The target is a TonB-dependent receptor-like beta-barrel domain-containing protein from an Acidobacteriota bacterium, possibly a single domain of it. Its binding site is a sheet of beta strands with adjoining loops, and the binder is a miniprotein of 70 residues.

Target sequence: MLPGNRRLDRANCGSDRRHSFNASTVWATPRVSNRVLKIVAGGWQLSGIVRLTTGTWLTPVTGLDNALTGQQDQRPNQVRANVYDRQKNNDVWINPAAYTQPATGTYGNAGRLSILGPGSIRIDMGLSRTFQVRENQSVQLRVEAFNAPNHLNPGNPNVTFNNQNFGRILSAGDPRLMQVGLKYTF

Starting binder: GELYLRFIFLDGNIVLFEFDADGSFPFRRDDDWFNVPFNPSSSPDDFFASMEARRERAKAEIREFLRRRQ

Predicted starting complex, target first:
């Protein structure tokens, strides 16, 4: 614990919370009087959900016991005000030149939760309908698409300064996954 | 009686094909994909959690399917 550094108090530790926005919609085709349009367009259900999240706040660590405390999760020194890469993108996120290793026996000054990771965009969609084939026979179609636009959602950058991949993003969320099903009831 | 057919696509490739030709599927009816509410009436957060649960189940099914074929 660093005396006099209020950024390290418990109230600041509680600021790791992500902000998120969820919006969903469900839509069914309207009833129409035209027989042809009713057969083709009637009975469909469409749904969608959009989830937007801000990134998580991350704490850089040296990967070493620089202050000789017996703990490995110590802070590097931050030597630039802007810690992000100039072309901050899905591969390089943090500028390694913004940090240095603290001298042996000293504490680093980089703040807890001082790096904002990438945010995410998730759009899931669904489509369903039941077709009546005969009086006692029906076919239900259901389609679900998770991450329907196939948007790349990067993972967090590496925050361990002595790691060769420091500042780089080496993972991503899942690509588009679709389920298509038919259910015949008789 | 019921018969159903299901495909799962990952990044545009078919990775799972499933069908139940004789209702031999009863142990999965409580959480059968067709019976999971598609459009819950609750909040958008609950809708998202439902979609996430369905996605994770599909991924688990893909992993099991691929394990049996390797």
């Amino acid at each position: 614990m660093l005396p006099g550094n209020r950024r390290l108090d418990r109230a600041n530790c509680g600021s790791d919370r992500r902000h998120s926005f969820n919006a969903s919609t469900v839509w069914a085709t309207p009833r129409v009087s035209n027989r042809v349009l009713k057969i083709v367009a009637g009975g469909w259900q469409l749904s969608g959900i959009v989830r937007l999240t801000t990134g998580t706040w991350l704490t850089p660590v040296t990967g070493l016991d620089n202050a000789l405390t017996g703990q490995q999760d110590q802070r590097p020194n931050q030597v630039r005000a802007n810690v992000y890469d100039r072309q901050k993108n899905n591969d390089v996120w943090i500028n390694p030149a913004a940090y240095t290793q603290p001298a042996t026996g000293t504490y680093g000054n980089a703040g807890r939760l001082s790096i904002l990771g990438p945010g995410s965009i998730r759009i899931d969609m669904g489509l369903s309908r039941t077709f009546q084939v005969r009086e006692n026979q029906s076919v239900q179609l259901r389609v679900e698409a998770f991450n329907a636009p196939n948007h790349l959602n990067p993972g967090n950058p590496n925050v361990t300064f002595n790691n060769q991949n420091f500042g780089r993003i080496l993972s991503a969320g899942d690509p588009r996954l679709m389920q298509v099903g038919l259910k015949y009831t008789f | 009686g019921e018969l159903y057919l299901r495909f799962i696509f990952l990044d545009g490739n078919i990775v799972l094909f499933e069908f139940d030709a004789d209702g031999s599927f009863p142990f999965r009816r409580d959480d059968d994909w067709f019976n999971v509410p598609f459009n819950p009436s609750s909040s958008p957060d609950d809708f998202f959690a439902s979609m996430e649960a369905r996605r994770e189940r599909a991924k688990a099914e893909i992993r099991e399917f691929l394990r049996r074929r390797q």

All structures and outcomes here come from computation, and no affinity has been measured. The binder's first strand pairs, backbone to backbone, with the target strand from Met178 to Phe186. A binder loop crosses the sheet near target Arg142 and Glu144, and a helix lies over target Ile49 and Phe146. Each variant is compared with the baseline, the best design so far. Substitutions are always in the binder.

The first variant has glutamine in place of Pro44, isoleucine in place of Phe47 and phenylalanine in place of Met51, and it ranks better. In the helix, Met51 reached target Asp124 and Phe146, whereas Phe51 also covers Ser47, Gly48, Ile49 and Met125. A broad ring plausibly suits the space over a glycine, which has no side chain. Ile47 trades target Ile49 for Val26, and Gln44 only grazes Asn22, where proline rested. Their individual contributions are unknown, and all three enter the baseline.

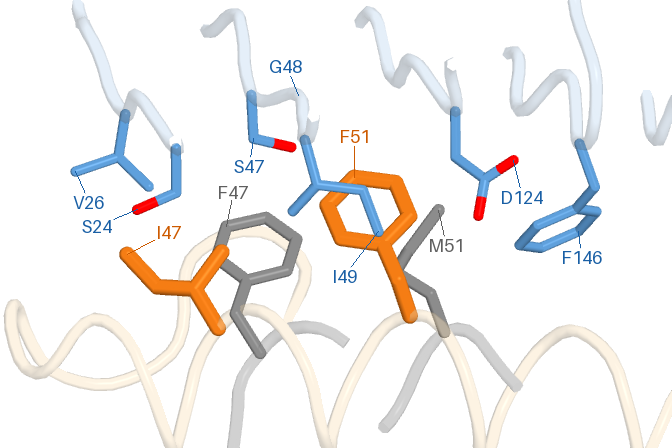
Phenylalanine replaces Met51 and isoleucine Phe47 near target Val26, Gly48 and Ile49, with old side chains gray, new ones orange and target residues blue. In every panel, a dashed line is a polar contact in that particular model; some don't hold up in repeat predictions, and the text doesn't count them.

With glutamine in place of Leu3, alanine in place of Val36 and tyrosine in place of Phe51, the design ranks far worse. The model cannot place it reliably, so only the old contacts offer clues. Leu3 lay against target Tyr184, Val36 bonded to Arg142 through its backbone, and Phe51 covered a patch that may not accommodate a hydroxyl.

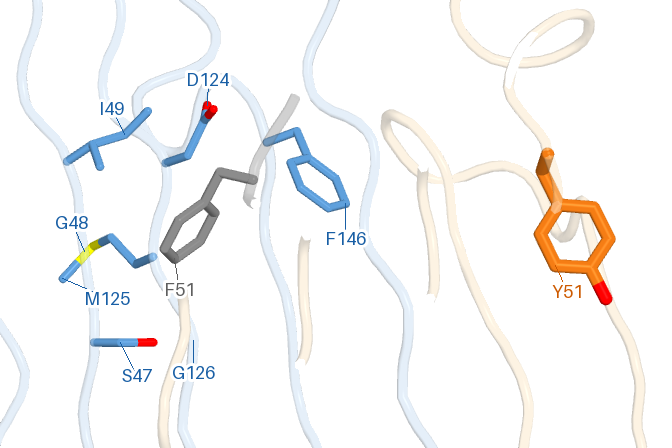
Tyrosine replaces Phe51 near target Gly48, Ile49 and Phe146, overlaid on the earlier pose.

Phenylalanine in place of both Trp33 and Ile47, with leucine in place of Phe51, comes out far behind in the prediction. Its position on the target is uncertain. Trp33 had hydrogen-bonded to target Glu144, and leucine may cover less of the sheet than Phe51, but neither effect is isolated.

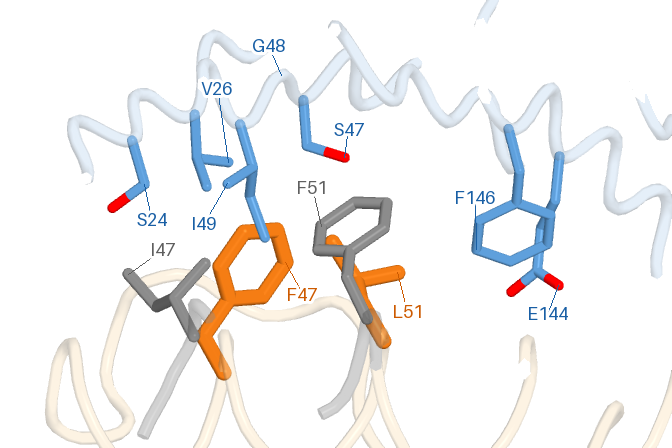
Leucine replaces Phe51 and phenylalanine Ile47 near target Val26, Ile49 and Phe146.

The next variant puts isoleucine in place of Arg6, serine in place of Trp33, tyrosine in place of Asn35 and valine in place of Asn39. It is far less likely to bind, by the model, and has no dependable orientation. Serine is probably too small for Trp33's site between target Arg142 and Val180. Isoleucine and valine also cannot reproduce the side-chain hydrogen bonds of Arg6 to target Gln179, or Asn39 to target Gln45 and Ser47.

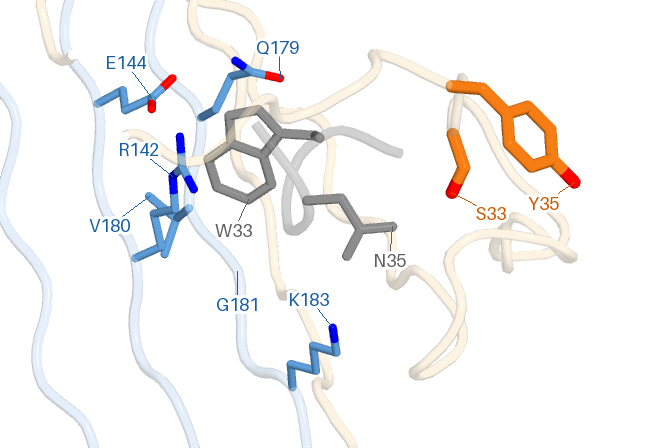
Serine replaces Trp33 and tyrosine Asn35 near target Arg142, Glu144 and Lys183, overlaid on the earlier pose.

Tyrosine in place of Glu2, leucine in place of Arg6, valine in place of Phe38 and asparagine in place of Lys59 also rank far worse, with no trustworthy complex. The variant gives up the charges behind two salt bridges, Glu2 to target Lys183 and Lys59 to target Asp174. It also shrinks a loop ring that spanned target Leu46, Gly126 and Ser128.

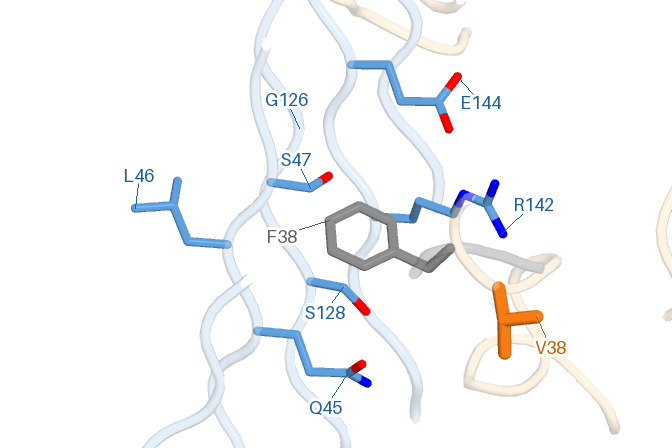
Valine replaces Phe38 near target Leu46, Gly126 and Ser128, overlaid on the earlier pose.

The modelled interface deteriorates sharply with aspartate in place of Leu5 and tyrosine in place of Phe34, and the arrangement becomes uncertain. Leu5 paired with target Leu182, and aspartate generally forms strands poorly. Phe34 lay among target Gln140, Arg142 and Gly181, where a hydroxyl may fit badly.

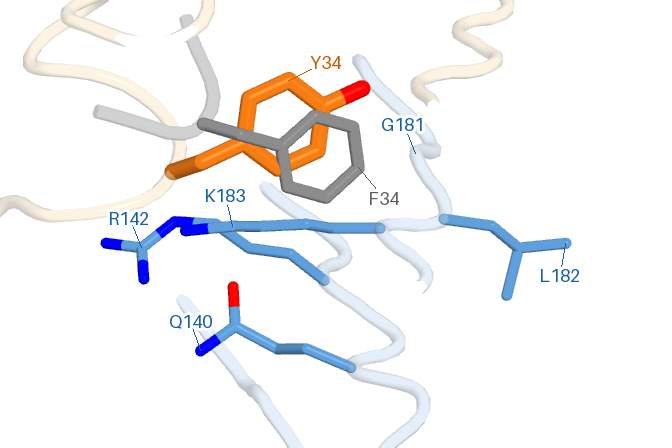
Tyrosine replaces Phe34 near target Gln140, Arg142 and Gly181.

Another variant has phenylalanine in place of Ile8, tyrosine in place of Phe9, isoleucine in place of Leu10 and glutamine in place of Arg55. It ranks far worse, and the model finds no convincing placement. The three strand residues had lined the target from Pro175 to Val180, so reshaping them together may upset the fit. Glutamine also cannot keep Arg55's salt bridge to target Asp174.

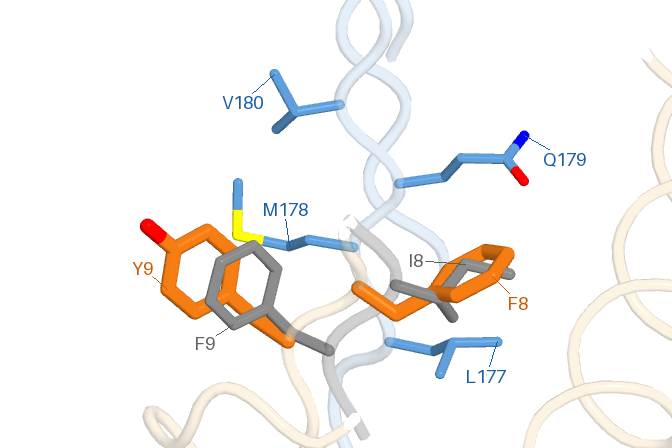
Tyrosine replaces Phe9 and phenylalanine Ile8 beside target Leu177 to Val180.

Leucine in place of Phe51 and valine in place of Glu52 put the design far behind in the prediction, again without a reliable complex. The helix loses both its ring over target Gly48 and the charge that paired with target Arg122. Either loss could be responsible.

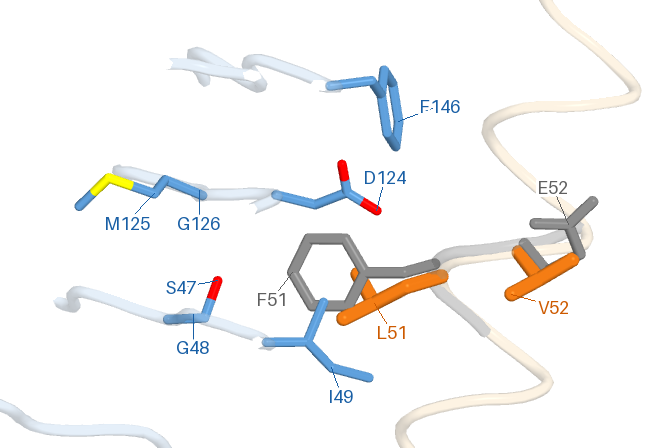
Leucine replaces Phe51 near target Gly48, Ile49 and Phe146.

With phenylalanine in place of both Tyr4 and Trp33, the modelled interface improves, and both substitutions join the baseline. Phe4 keeps the contact with target Lys183. Phe33 still meets target Arg142, Glu144, Gln179 and Val180 but loses tryptophan's hydrogen bond, which thus appears dispensable. Binder Asp31 gains a salt bridge to target Lys183. Phe33 also appeared in a much poorer variant, which suggests the trouble there involved Phe47 or Leu51.

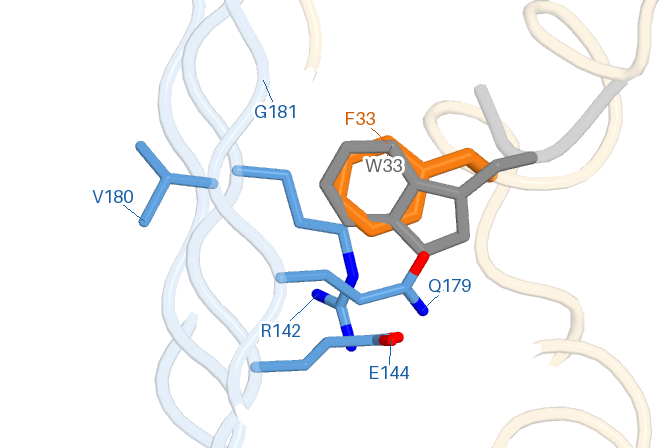
Phenylalanine replaces Trp33 near target Arg142, Glu144 and Val180.

Aspartate in place of Leu10, with proline in place of both Asp22 and Phe38, ranks far worse. Leu10 rested against target Pro175, while Asp10 merely brushes Arg176 and Leu177. Phe38, which in this baseline meets target Val26 and Ser47 and bonds to Gln45 through its backbone, gives way to a proline that only leans on Gln45. Lost nonpolar contact is a plausible cause. Binder position 22 stays off the interface.

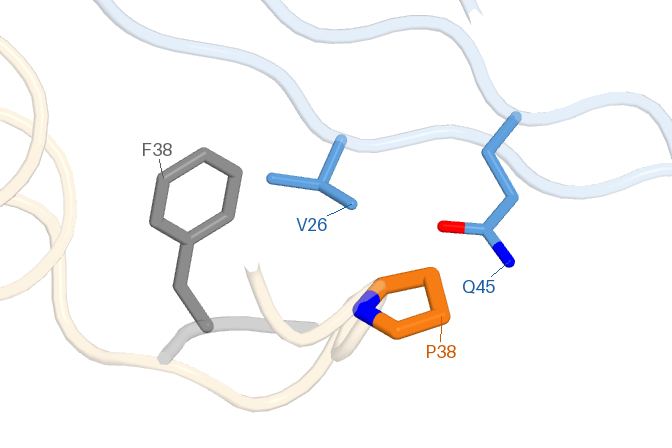
Proline replaces Phe38 near target Val26 and Gln45, with the old binder overlaid on the new pose.

A variant with aspartate in place of both Asn39 and Gln44, isoleucine in place of Pro40 and leucine in place of Phe51 is much less likely to bind, by the model. Leu51 keeps target Ile49 and Phe146 but leaves Ser47, Gly48, Asp124 and Met125. Ile40 and Asp44 make only glancing contacts, and Asp39 makes no lasting one. Leu51 has now appeared in three poor variants, which suggests that the ring matters, although it never changes alone.

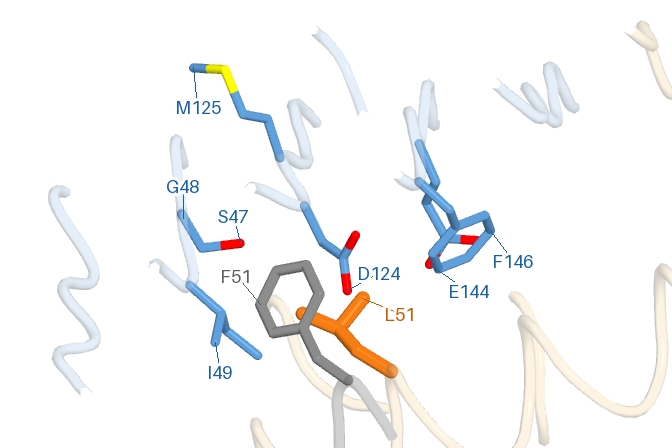
Leucine replaces Phe51 near target Ile49, Asp124 and Phe146.

The design ranks far worse with aspartate in place of Arg6, leucine in place of Phe7, valine in place of Pro40 and proline in place of Ile47. No credible complex emerges. Arg6 had bonded to target Gln179, Phe7 paired with Val180, and the other two touched Val26. Proline may distort the helix, and aspartate may weaken the pairing strand.

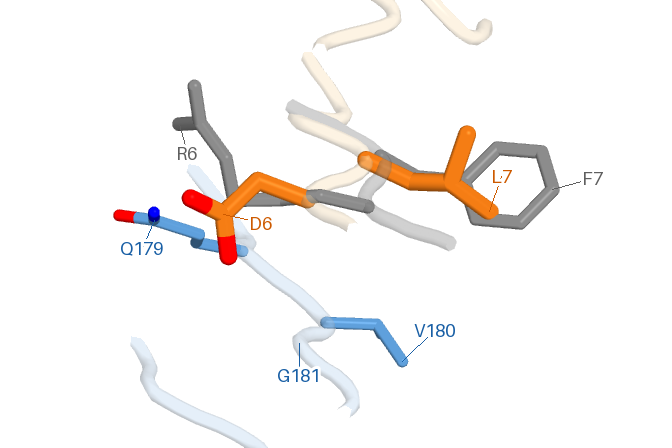
Aspartate replaces Arg6 and leucine Phe7 beside target Gln179 to Gly181.

Glycine in place of Glu2, glutamine in place of Phe9 and leucine in place of Asn39 come out far behind in the prediction. Gly2 loses the salt bridge to target Lys183. Gln9 keeps its backbone bond to target Met178, but not the ring's contact with Met178 and Val180, suggesting that strand pairing alone is insufficient. Leu39's closer contact with target Val26 does not compensate.

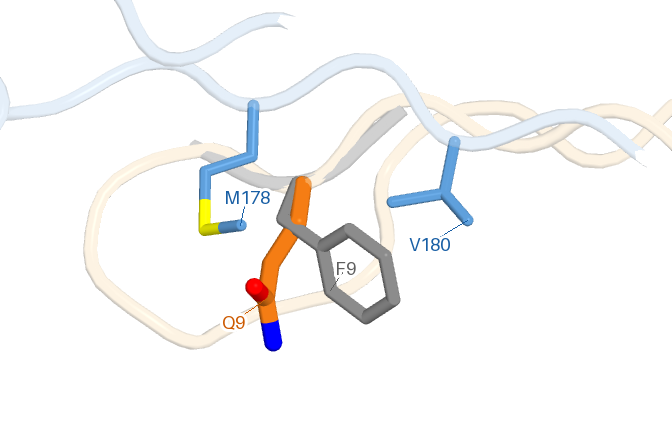
Glutamine replaces Phe9 near target Met178 and Val180.

With alanine in place of Phe17, glutamine in place of Pro37, glutamate in place of Asp46 and serine in place of Arg54, the design ranks better. Arg54 formed a salt bridge with target Glu144 but sat near the like charge of Arg142. Ser54 hydrogen-bonds to Glu144 and still touches Phe146, plausibly relieving repulsion. Gln37 adds a backbone bond to target Ser47, and binder Phe33 and Phe34 gain backbone bonds to target Gln179 and Arg142, although Glu2's salt bridge disappears. Ala17 and Glu46 have no sustained target contact. All four are carried forward, with the credit undivided.

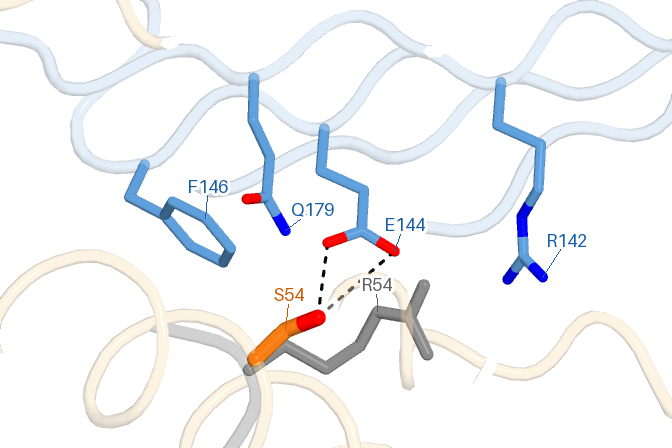
Serine replaces Arg54 near target Arg142, Glu144 and Phe146.

Lysine in place of Arg6, tryptophan in place of Phe9, and tyrosine in place of both Phe34 and Glu52 make the modelled interface deteriorate. Lys6 remains peripheral, and Trp9 preserves the old contacts. Tyr34, however, loses Phe34's hold on target Arg142, Glu144 and Gln179 to Gly181, while Tyr52 forfeits the salt bridge to target Arg122. These two losses are the likelier explanation.

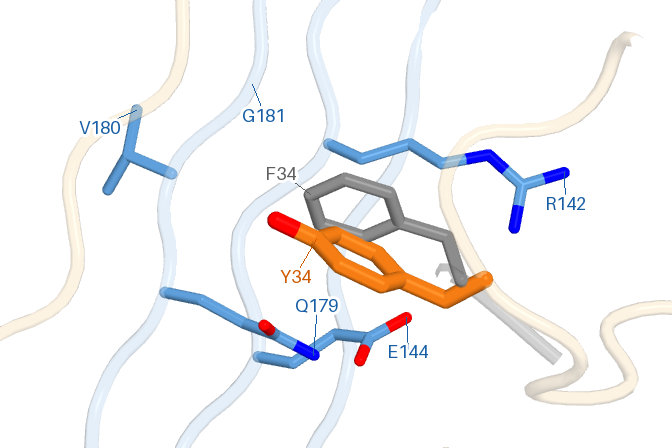
Tyrosine replaces Phe34 near target Arg142, Glu144 and Gly181.

Histidine in place of Ile8, methionine in place of Phe9, asparagine in place of Arg55 and valine in place of Ile62 rank far worse, leaving the placement in doubt. Ile8 made little contact, but Phe9 covered target Met178 and Val180, Arg55 paired with Asp174, and Ile62 touched Leu177. Several losses may add up.

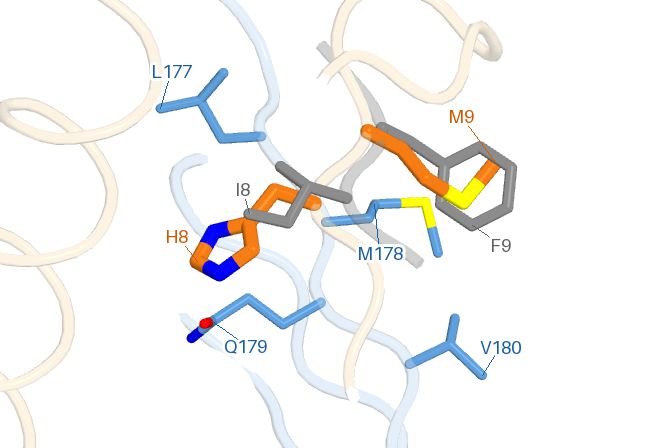
Methionine replaces Phe9 and histidine Ile8 beside target Leu177 to Val180.

With lysine in place of Ile47 and asparagine in place of Phe48, the design is far less likely to bind, by the model. Lys47 leaves target Val26 and only skims Ser24 and Ile49. Phe48 covered target Asn22 to Ser24, Ile49 and Arg51, whereas Asn48 offers a hydrogen bond to Asn22. Polar groups seem poor replacements for this nonpolar helix face.

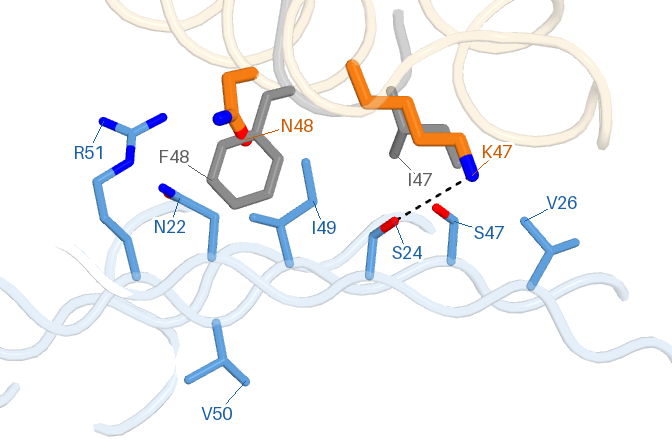
Asparagine replaces Phe48 and lysine Ile47 near target Asn22, Val26 and Ile49.

The best design overall is the baseline carrying Phe4, Ala17, Phe33, Gln37, Gln44, Glu46, Ile47, Phe51 and Ser54. It ranks far better than the start, and its interface is predicted with confidence.

Final binder: GELFLRFIFLDGNIVLAEFDADGSFPFRRDDDFFNVQFNPSSSQDEIFASFEASRERAKAEIREFLRRRQ

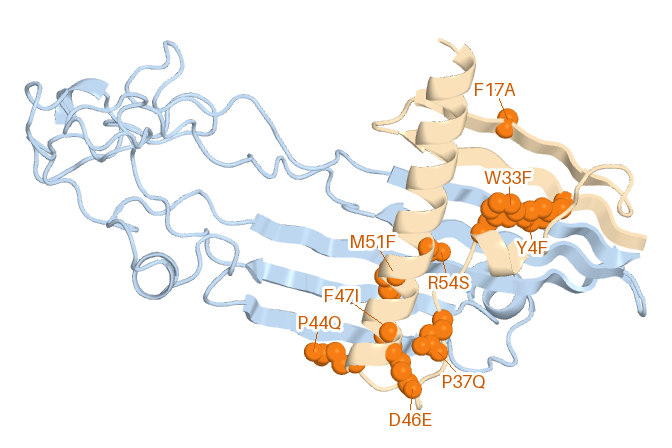
The final complex shows the target in pale blue, the binder in pale orange and the changed side chains as orange spheres.

For this target, the predictions favor a binder strand paired along target Met178 to Phe186, with nonpolar Leu3, Phe9 and Leu10 against the target's surface. In the binder loop they favor phenylalanine at 33, 34 and 38, with backbone bonds to target Ser47, Arg142, Glu144 and Gln179. On the helix they favor nonpolar Ile47 and Phe48, the Phe51 ring over target Gly48 and Ile49, and a small polar residue at 54. Binder Glu52 complements target Arg122, while binder Arg55 and Lys59 complement target Asp174.

The predictions discourage aspartate in the pairing strand, proline in the helix, tyrosine at binder positions 34 or 51, and smaller or polar replacements for the contacting rings. Because every variant combines substitutions, these preferences are inferences from groups of changes.